Engineer: The surface our nanobody covers is a patch of helix, strand and loop on a bacterial BFN domain-containing protein.

The target sequence: MRDMFISDIWSIVKIRHGNAVLLKPRDMDIVIPIFIGTLEMQSILLAREGMSLPRPMTHDLFLNMLNHVNLSIKRVEVFELKDDTFYARLIITGGEYTNEKPLIMDSRPSDAFAVAVRKKCPIFTASPVIEQAGIPIDFFMDTFEEDADDKNKSLLEQLEQAVAEEEYEQAAEIRDLIRKLEDDADAPDTSLQD

The starting nanobody: EVQLAESGGGLVEPGGSLRLSCAASGRTSGILAMGWGRQAPGKQRELVATIEKDGRIKYVDSVKGRFTISRDNAKNTVYLQMNSLKPEDTAVYYCNAVWETRKGGLRNSWGQGTQVTVSS

Here is the predicted structure of the unmutated complex.
Amino acid sequence: MRDMFISDIWSIVKIRHGNAVLLKPRDMDIVIPIFIGTLEMQSILLAREGMSLPRPMTHDLFLNMLNHVNLSIKRVEVFELKDDTFYARLIITGGEYTNEKPLIMDSRPSDAFAVAVRKKCPIFTASPVIEQAGIPIDFFMDTFEEDADDKNKSLLEQLEQAVAEEEYEQAAEIRDLIRKLEDDADAPDTSLQD
Amino acid sequence: EVQLAESGGGLVEPGGSLRLSCAASGRTSGILAMGWGRQAPGKQRELVATIEKDGRIKYVDSVKGRFTISRDNAKNTVYLQMNSLKPEDTAVYYCNAVWETRKGGLRNSWGQGTQVTVSS
């Protein structure tokens, strides 16, 4: 039987290979970097910082549906690292599902983290994952030039920057689309303006 | 994948010396650091000495001045010279490598462990 260790999302950082959740078992001076997509990072950060959106995100809708059918996420587990892929699962109870026979649902770690932050349920990490991918905090910080110290403030700054960049990019793309639509409406573009 | 093969443990009197050796094989081009951890009975494993790819060396305070980590890049081998050994150094010593996958993931490899016992 593998041991499970209660863990926290210590930080979310942008490094050279992309966005990573730094998962930290509570009593160990190590982190487990788990790469996630930008949208999933934003979902986790929004929930962690308590930022409101006008409409529920997919993770909110999922939790609302569970609540409507009297199911609840008791915990999430990152339980395996196989072929360079981290595996997570949701442990769900309620109705016919008990602590002894819960509903166990496969999940990407990014989704498990997003629901765990929203539900405020515990996150656990299995010992084989810690052994294979646990990196001393000091080594990670020194090697990747990412400033991940004491970082609730740093995470918020990163989210705000990503949202701002995304808004500017979207505005530019919309502006370009409008120009193309206007050019097509006037005449086929056989000019040599290019 | 990085594999590690270690040797050099044994029984020694207080004040004595031992030299541990660890050879790495497999995806050695991805190695970012090598080092040694130890686990005493009833205690958690702790890293005691590391050497990074750029040559940076770190020790825990309890072994500074007594242990020396070194490496031979041509053989992908690290050594731990342990001098002035004390009974509290008794532990299983594990070689460790931190390495990067082709997709940028970070991983550990650990050796099978070699017993070091310091007693009169």

How do they meet?

Analyst: The complexes are modeled and the outcomes predicted from them, with nothing measured. Numbering is sequential along each chain, without an antibody scheme. Binder L32, A33, E52 and V98 gather around target F139. In CDR3, L106 lies against hydrophobic target residues, while T101 and R107 engage target D84.

Engineer: What does G104R in CDR3 do?

Analyst: It is predicted to be strongly deleterious. The glycine only grazes target H17 and F35, and with arginine the nanobody cannot be placed reliably. The loop may need glycine's small size or backbone freedom.

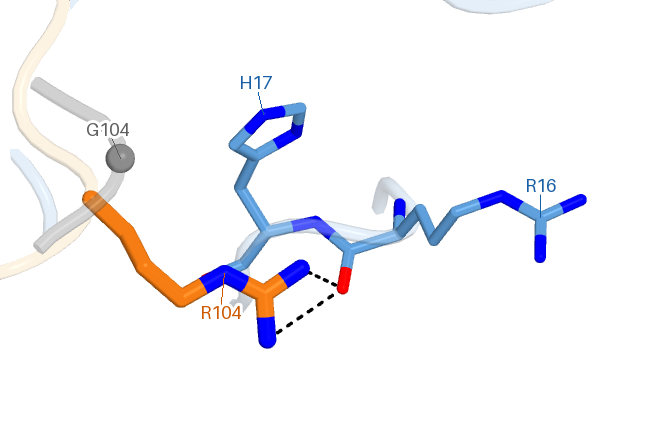
G104R near target R16 and H17, with the old residue gray, the new one orange and the target's residues blue. These views use one predicted model apiece and draw its polar contacts as dashes; only those that persist from model to model count as bonds in the text.

Engineer: And E52P/N108T, in CDR2 and CDR3?

Analyst: The pair ranks higher and becomes the parent sequence. Proline removes a negative charge beside target D142, plausibly easing repulsion. Binder position 108 trades hydrogen bonds with the backbone of target E131, Q132 and G134 for packing on I135. The nanobody shifts, bringing its A33 onto target T143. This round cannot divide the credit between the mutations.

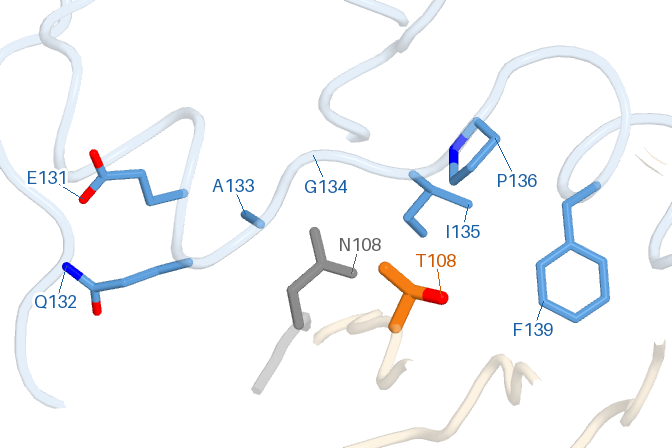
N108T beside target E131, Q132, G134 and I135.

Engineer: What about L32M in CDR1?

Analyst: It ranks lower. Leucine rests against target H17 and F144, while methionine keeps only F144. The branched side chain may fill this space better.

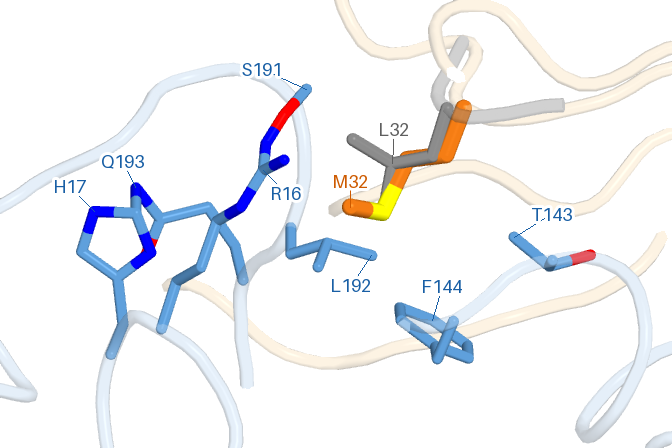
L32M with target R16, H17, T143 and F144.

Engineer: How does L106Q/R107N in CDR3 fare?

Analyst: It is far less likely to bind, by the model. In the parent sequence, L106 nestles against target P33, F35 and F144, and R107 forms a salt bridge with target D84. The variant finds no dependable pose. Losing either the hydrophobic side chain or the charge could be responsible.

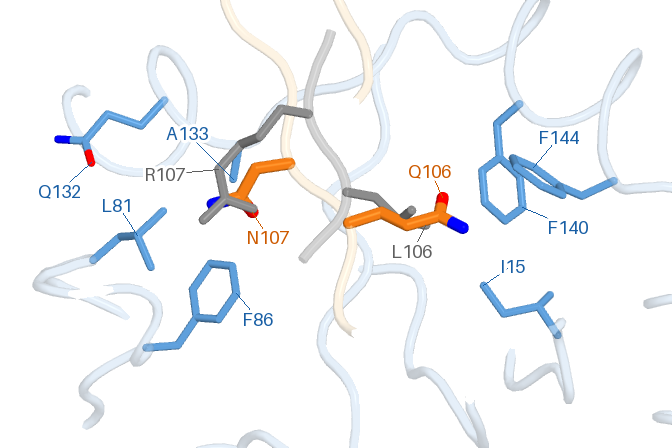
L106Q/R107N among target L81, F86, A133 and F144.

Engineer: And A97K/E100D, also in CDR3?

Analyst: It is predicted to bind more weakly. Alanine brushes target F139, whereas lysine finds no lasting partner. Aspartate keeps the hydrogen bond that glutamate makes to target H17, but the pose moves and binder L32 leaves target F144. Either mutation could drive that.

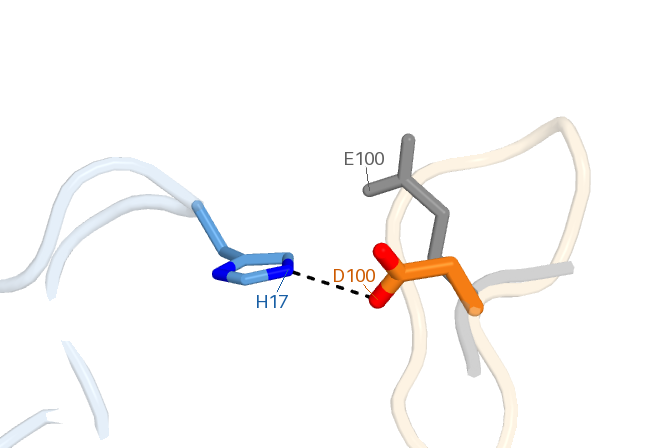
E100D beside target H17.

Engineer: What happens with L106M?

Analyst: It ranks far lower. Methionine keeps target P33 but exchanges F35 and F144 for I135 and F140. Binder T50 also loses target D142, and binder K58 its salt bridge to target E145. Shape appears to matter here as well as hydrophobicity.

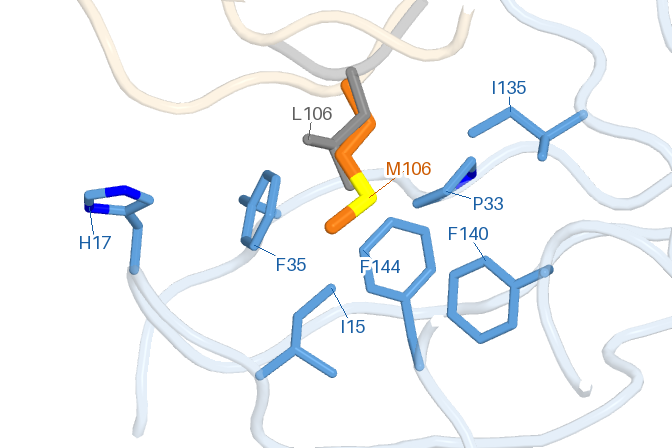
L106M among target P33, F35, I135, F140 and F144.

Engineer: What of K103L/G104H, in the same loop?

Analyst: The pair is predicted to be deleterious. Leucine still lies against target D84 but lacks lysine's hydrogen bond to the backbone of target D83. Glycine's light touch on target F35 gives way to histidine packing against H17. The lost bond or the added bulk could explain the drop.

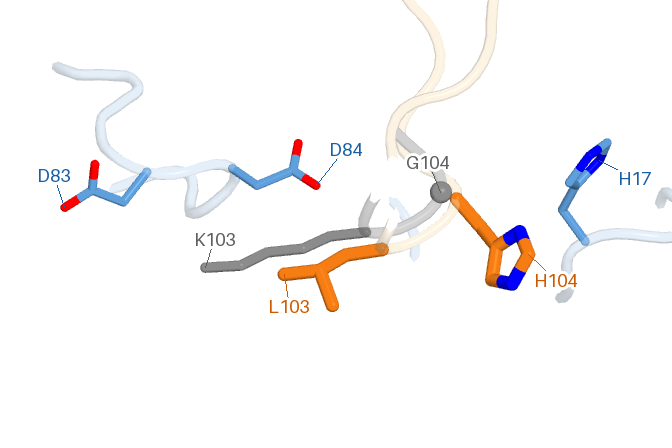
K103L/G104H with target H17, D83 and D84.

Engineer: And E100S?

Analyst: It is predicted to be neutral, so the parent sequence stays. Serine loses the hydrogen bond to target H17 and makes no stable replacement, which suggests that bond contributes little.

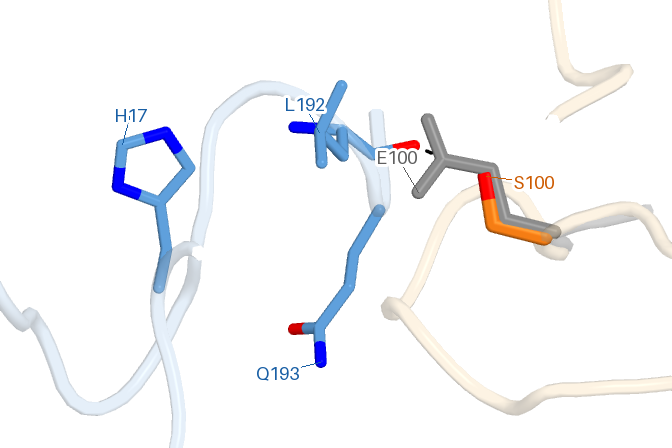
E100S near target H17, L192 and Q193.

Engineer: What does the reversion T108N do?

Analyst: The model makes it much less likely to bind. Asparagine gives up threonine's packing on target I135 and bonds again to the backbone of Q132 and G134. The pose shifts, separating binder A33 from target T143 and breaking binder T50's hydrogen bond to target D142. In this background, threonine seems to support the better arrangement.

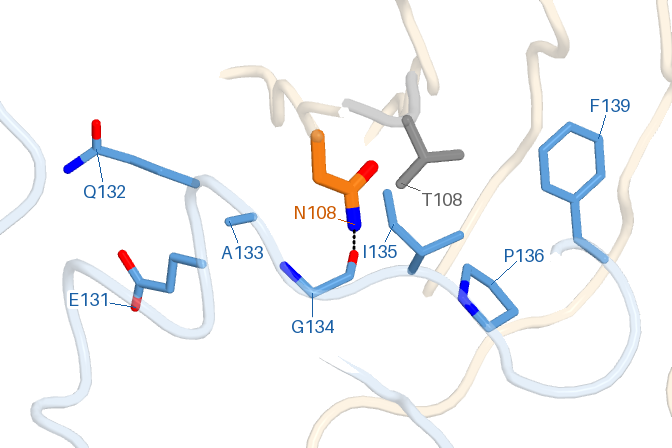
T108N beside target Q132, G134 and I135.

Engineer: How about K58V in CDR2?

Analyst: It is predicted to bind far more weakly. Lysine lies along target D142 and pairs with E145, while the valine variant has no convincing placement. A short, uncharged side chain probably cannot serve this acidic stretch.

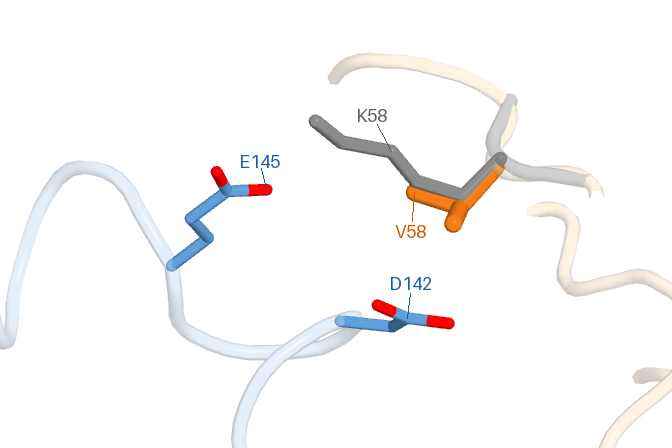
K58V laid onto the parent sequence's pose, with target D142 and E145.

Engineer: And L32R/A33I in CDR1?

Analyst: That ranks much lower. Arginine replaces leucine's packing on target H17 and F144 with a positive charge near target R16. Binder position 33 moves from target T143 to F139 as the nanobody shifts. Repulsion and crowding are both plausible causes.

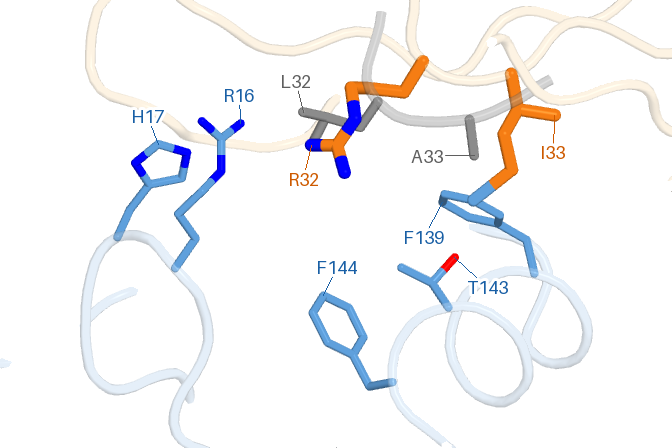
L32R/A33I with target R16, H17, F139, T143 and F144.

Engineer: What does T101S do in CDR3?

Analyst: It is predicted to be deleterious. Serine preserves the hydrogen bond to target D84 but loses the packing against it, and binder L32 and A33 lose contacts too. Threonine's methyl group may help seat the loop.

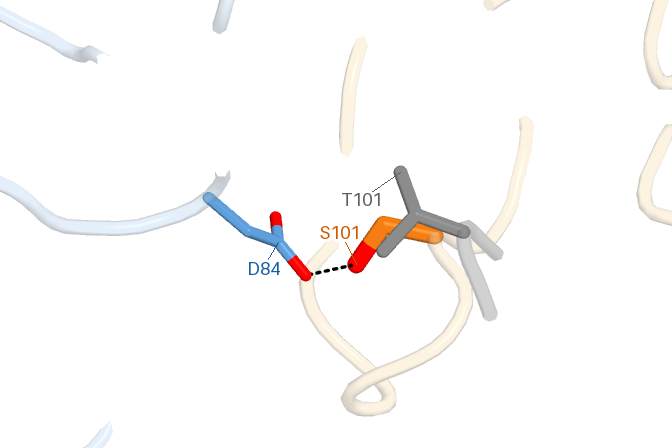
T101S beside target D84.

Engineer: And R107H?

Analyst: It is less likely to bind, by the model. The salt bridge to target D84 becomes a hydrogen bond, packing moves from target A133 to L81, and the pose changes. Histidine, shorter and mostly uncharged, is probably a poorer partner for aspartate.

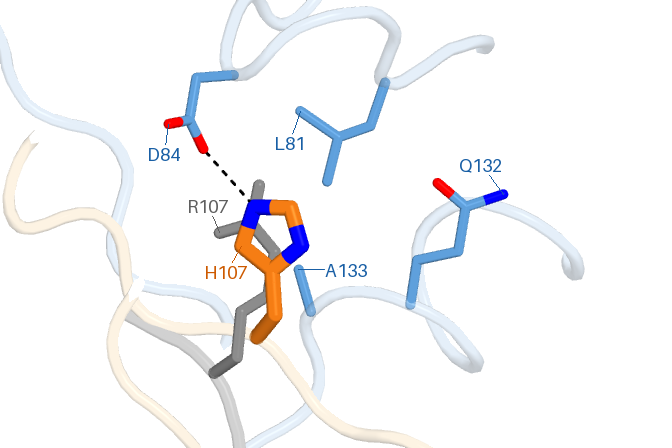
R107H with target L81, D84 and A133.

Engineer: How does A97V fare, at the base of CDR3?

Analyst: It is predicted to be beneficial and joins the parent sequence. Valine, like alanine, only skims target F139, so its own contact does not explain the gain. Binder L32 now packs against target R16, and binder E100 forms a salt bridge with it, suggesting an indirect effect on the loops.

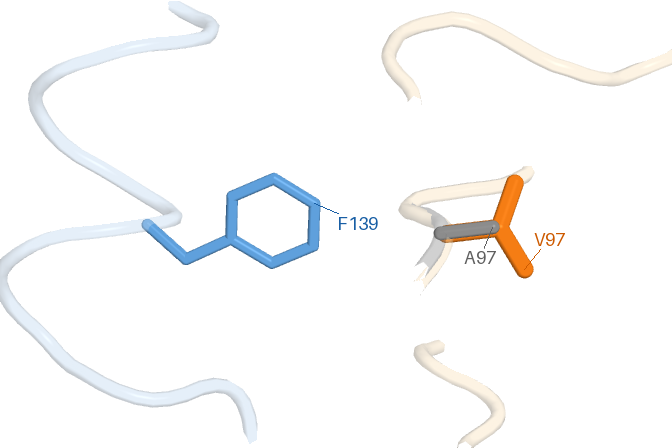
A97V near target F139.

Engineer: What about K103R/R107L?

Analyst: The pair ranks far lower. Binder position 103 keeps its bond to the backbone of target D83 but stops packing on D84. Leucine keeps target A133 but cannot form the D84 salt bridge, and the nanobody shifts. A weaker hold on that aspartate is a likely cause, though neither mutation is isolated.

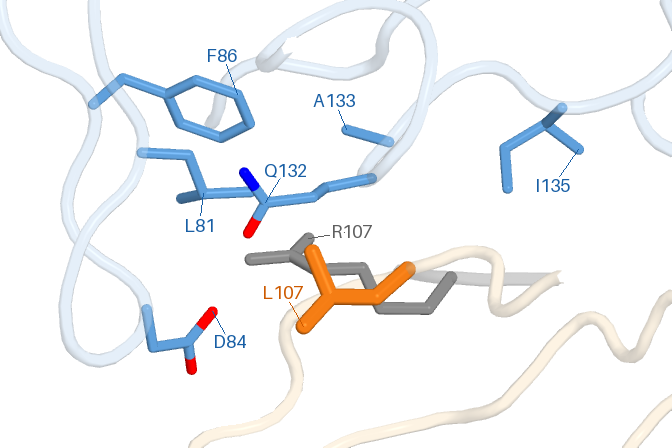
R107L among target L81, D84, F86 and A133.

Engineer: And N96S/T108N, on either side of CDR3?

Analyst: It is predicted to bind more tightly and becomes the parent sequence. Binder position 96 packs on target F139 before and after. N108 keeps threonine's contact with target I135 and adds P136, instead of making its earlier backbone bonds. Since T108N alone ranks far lower in the earlier background, S96, V97 or both may change how asparagine sits.

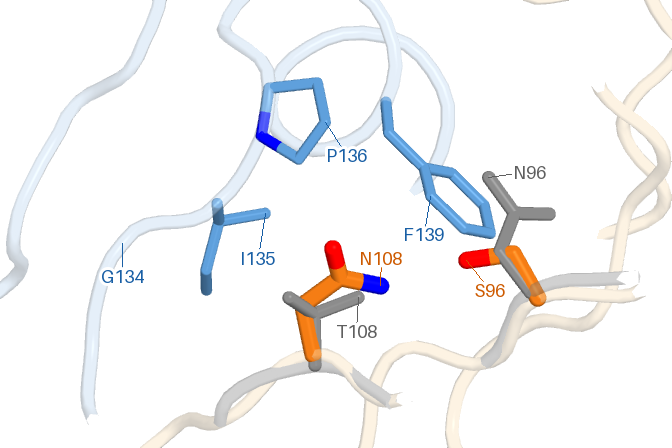
N96S/T108N with target G134, I135, P136 and F139.

Engineer: Which design is best overall?

Analyst: The one carrying E52P/N96S/A97V, with position 108 back to asparagine. It ranks far above the start, and its interface is predicted with confidence.

Its sequence: EVQLAESGGGLVEPGGSLRLSCAASGRTSGILAMGWGRQAPGKQRELVATIPKDGRIKYVDSVKGRFTISRDNAKNTVYLQMNSLKPEDTAVYYCSVVWETRKGGLRNSWGQGTQVTVSS

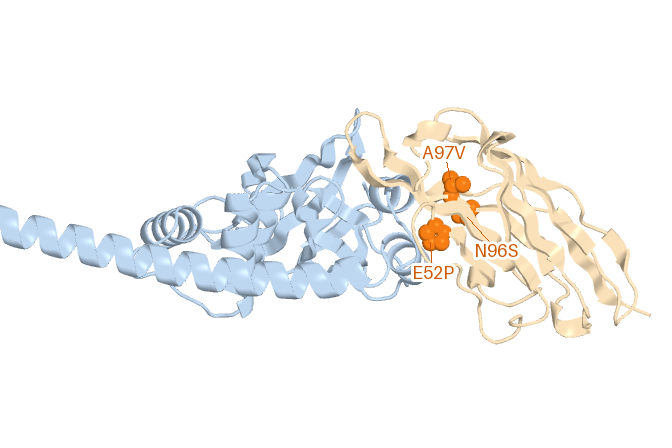
The whole final complex, with the target pale blue, the binder pale orange and side chains that differ from the start as orange spheres.

Engineer: So what does this target want from a binder?

Analyst: The predictions favor hydrophobic side chains of a particular shape: leucine at binder 106 against target P33, F35 and F144, and leucine at binder 32 against target R16 and F144. Binder A33, L47, T50, S96 and V98 cover target F139, with valine preferred at neighboring binder position 97.

They also favor positive and hydrogen-bonding partners for the acidic patches: binder T101, K103 and R107 around target D83 and D84, and binder T50 and K58 at target D142, with uncharged P52 nearby. Binder 108 does best when it packs on target I135, and which residue achieves that depends on the background. Binder 100 tolerates serine in the one background tried.

The predictions argue against methionine at either key leucine, removing the positive charge at binder 58 or 107, adding bulk at binder 104 and, less certainly, placing a positive charge beside target R16.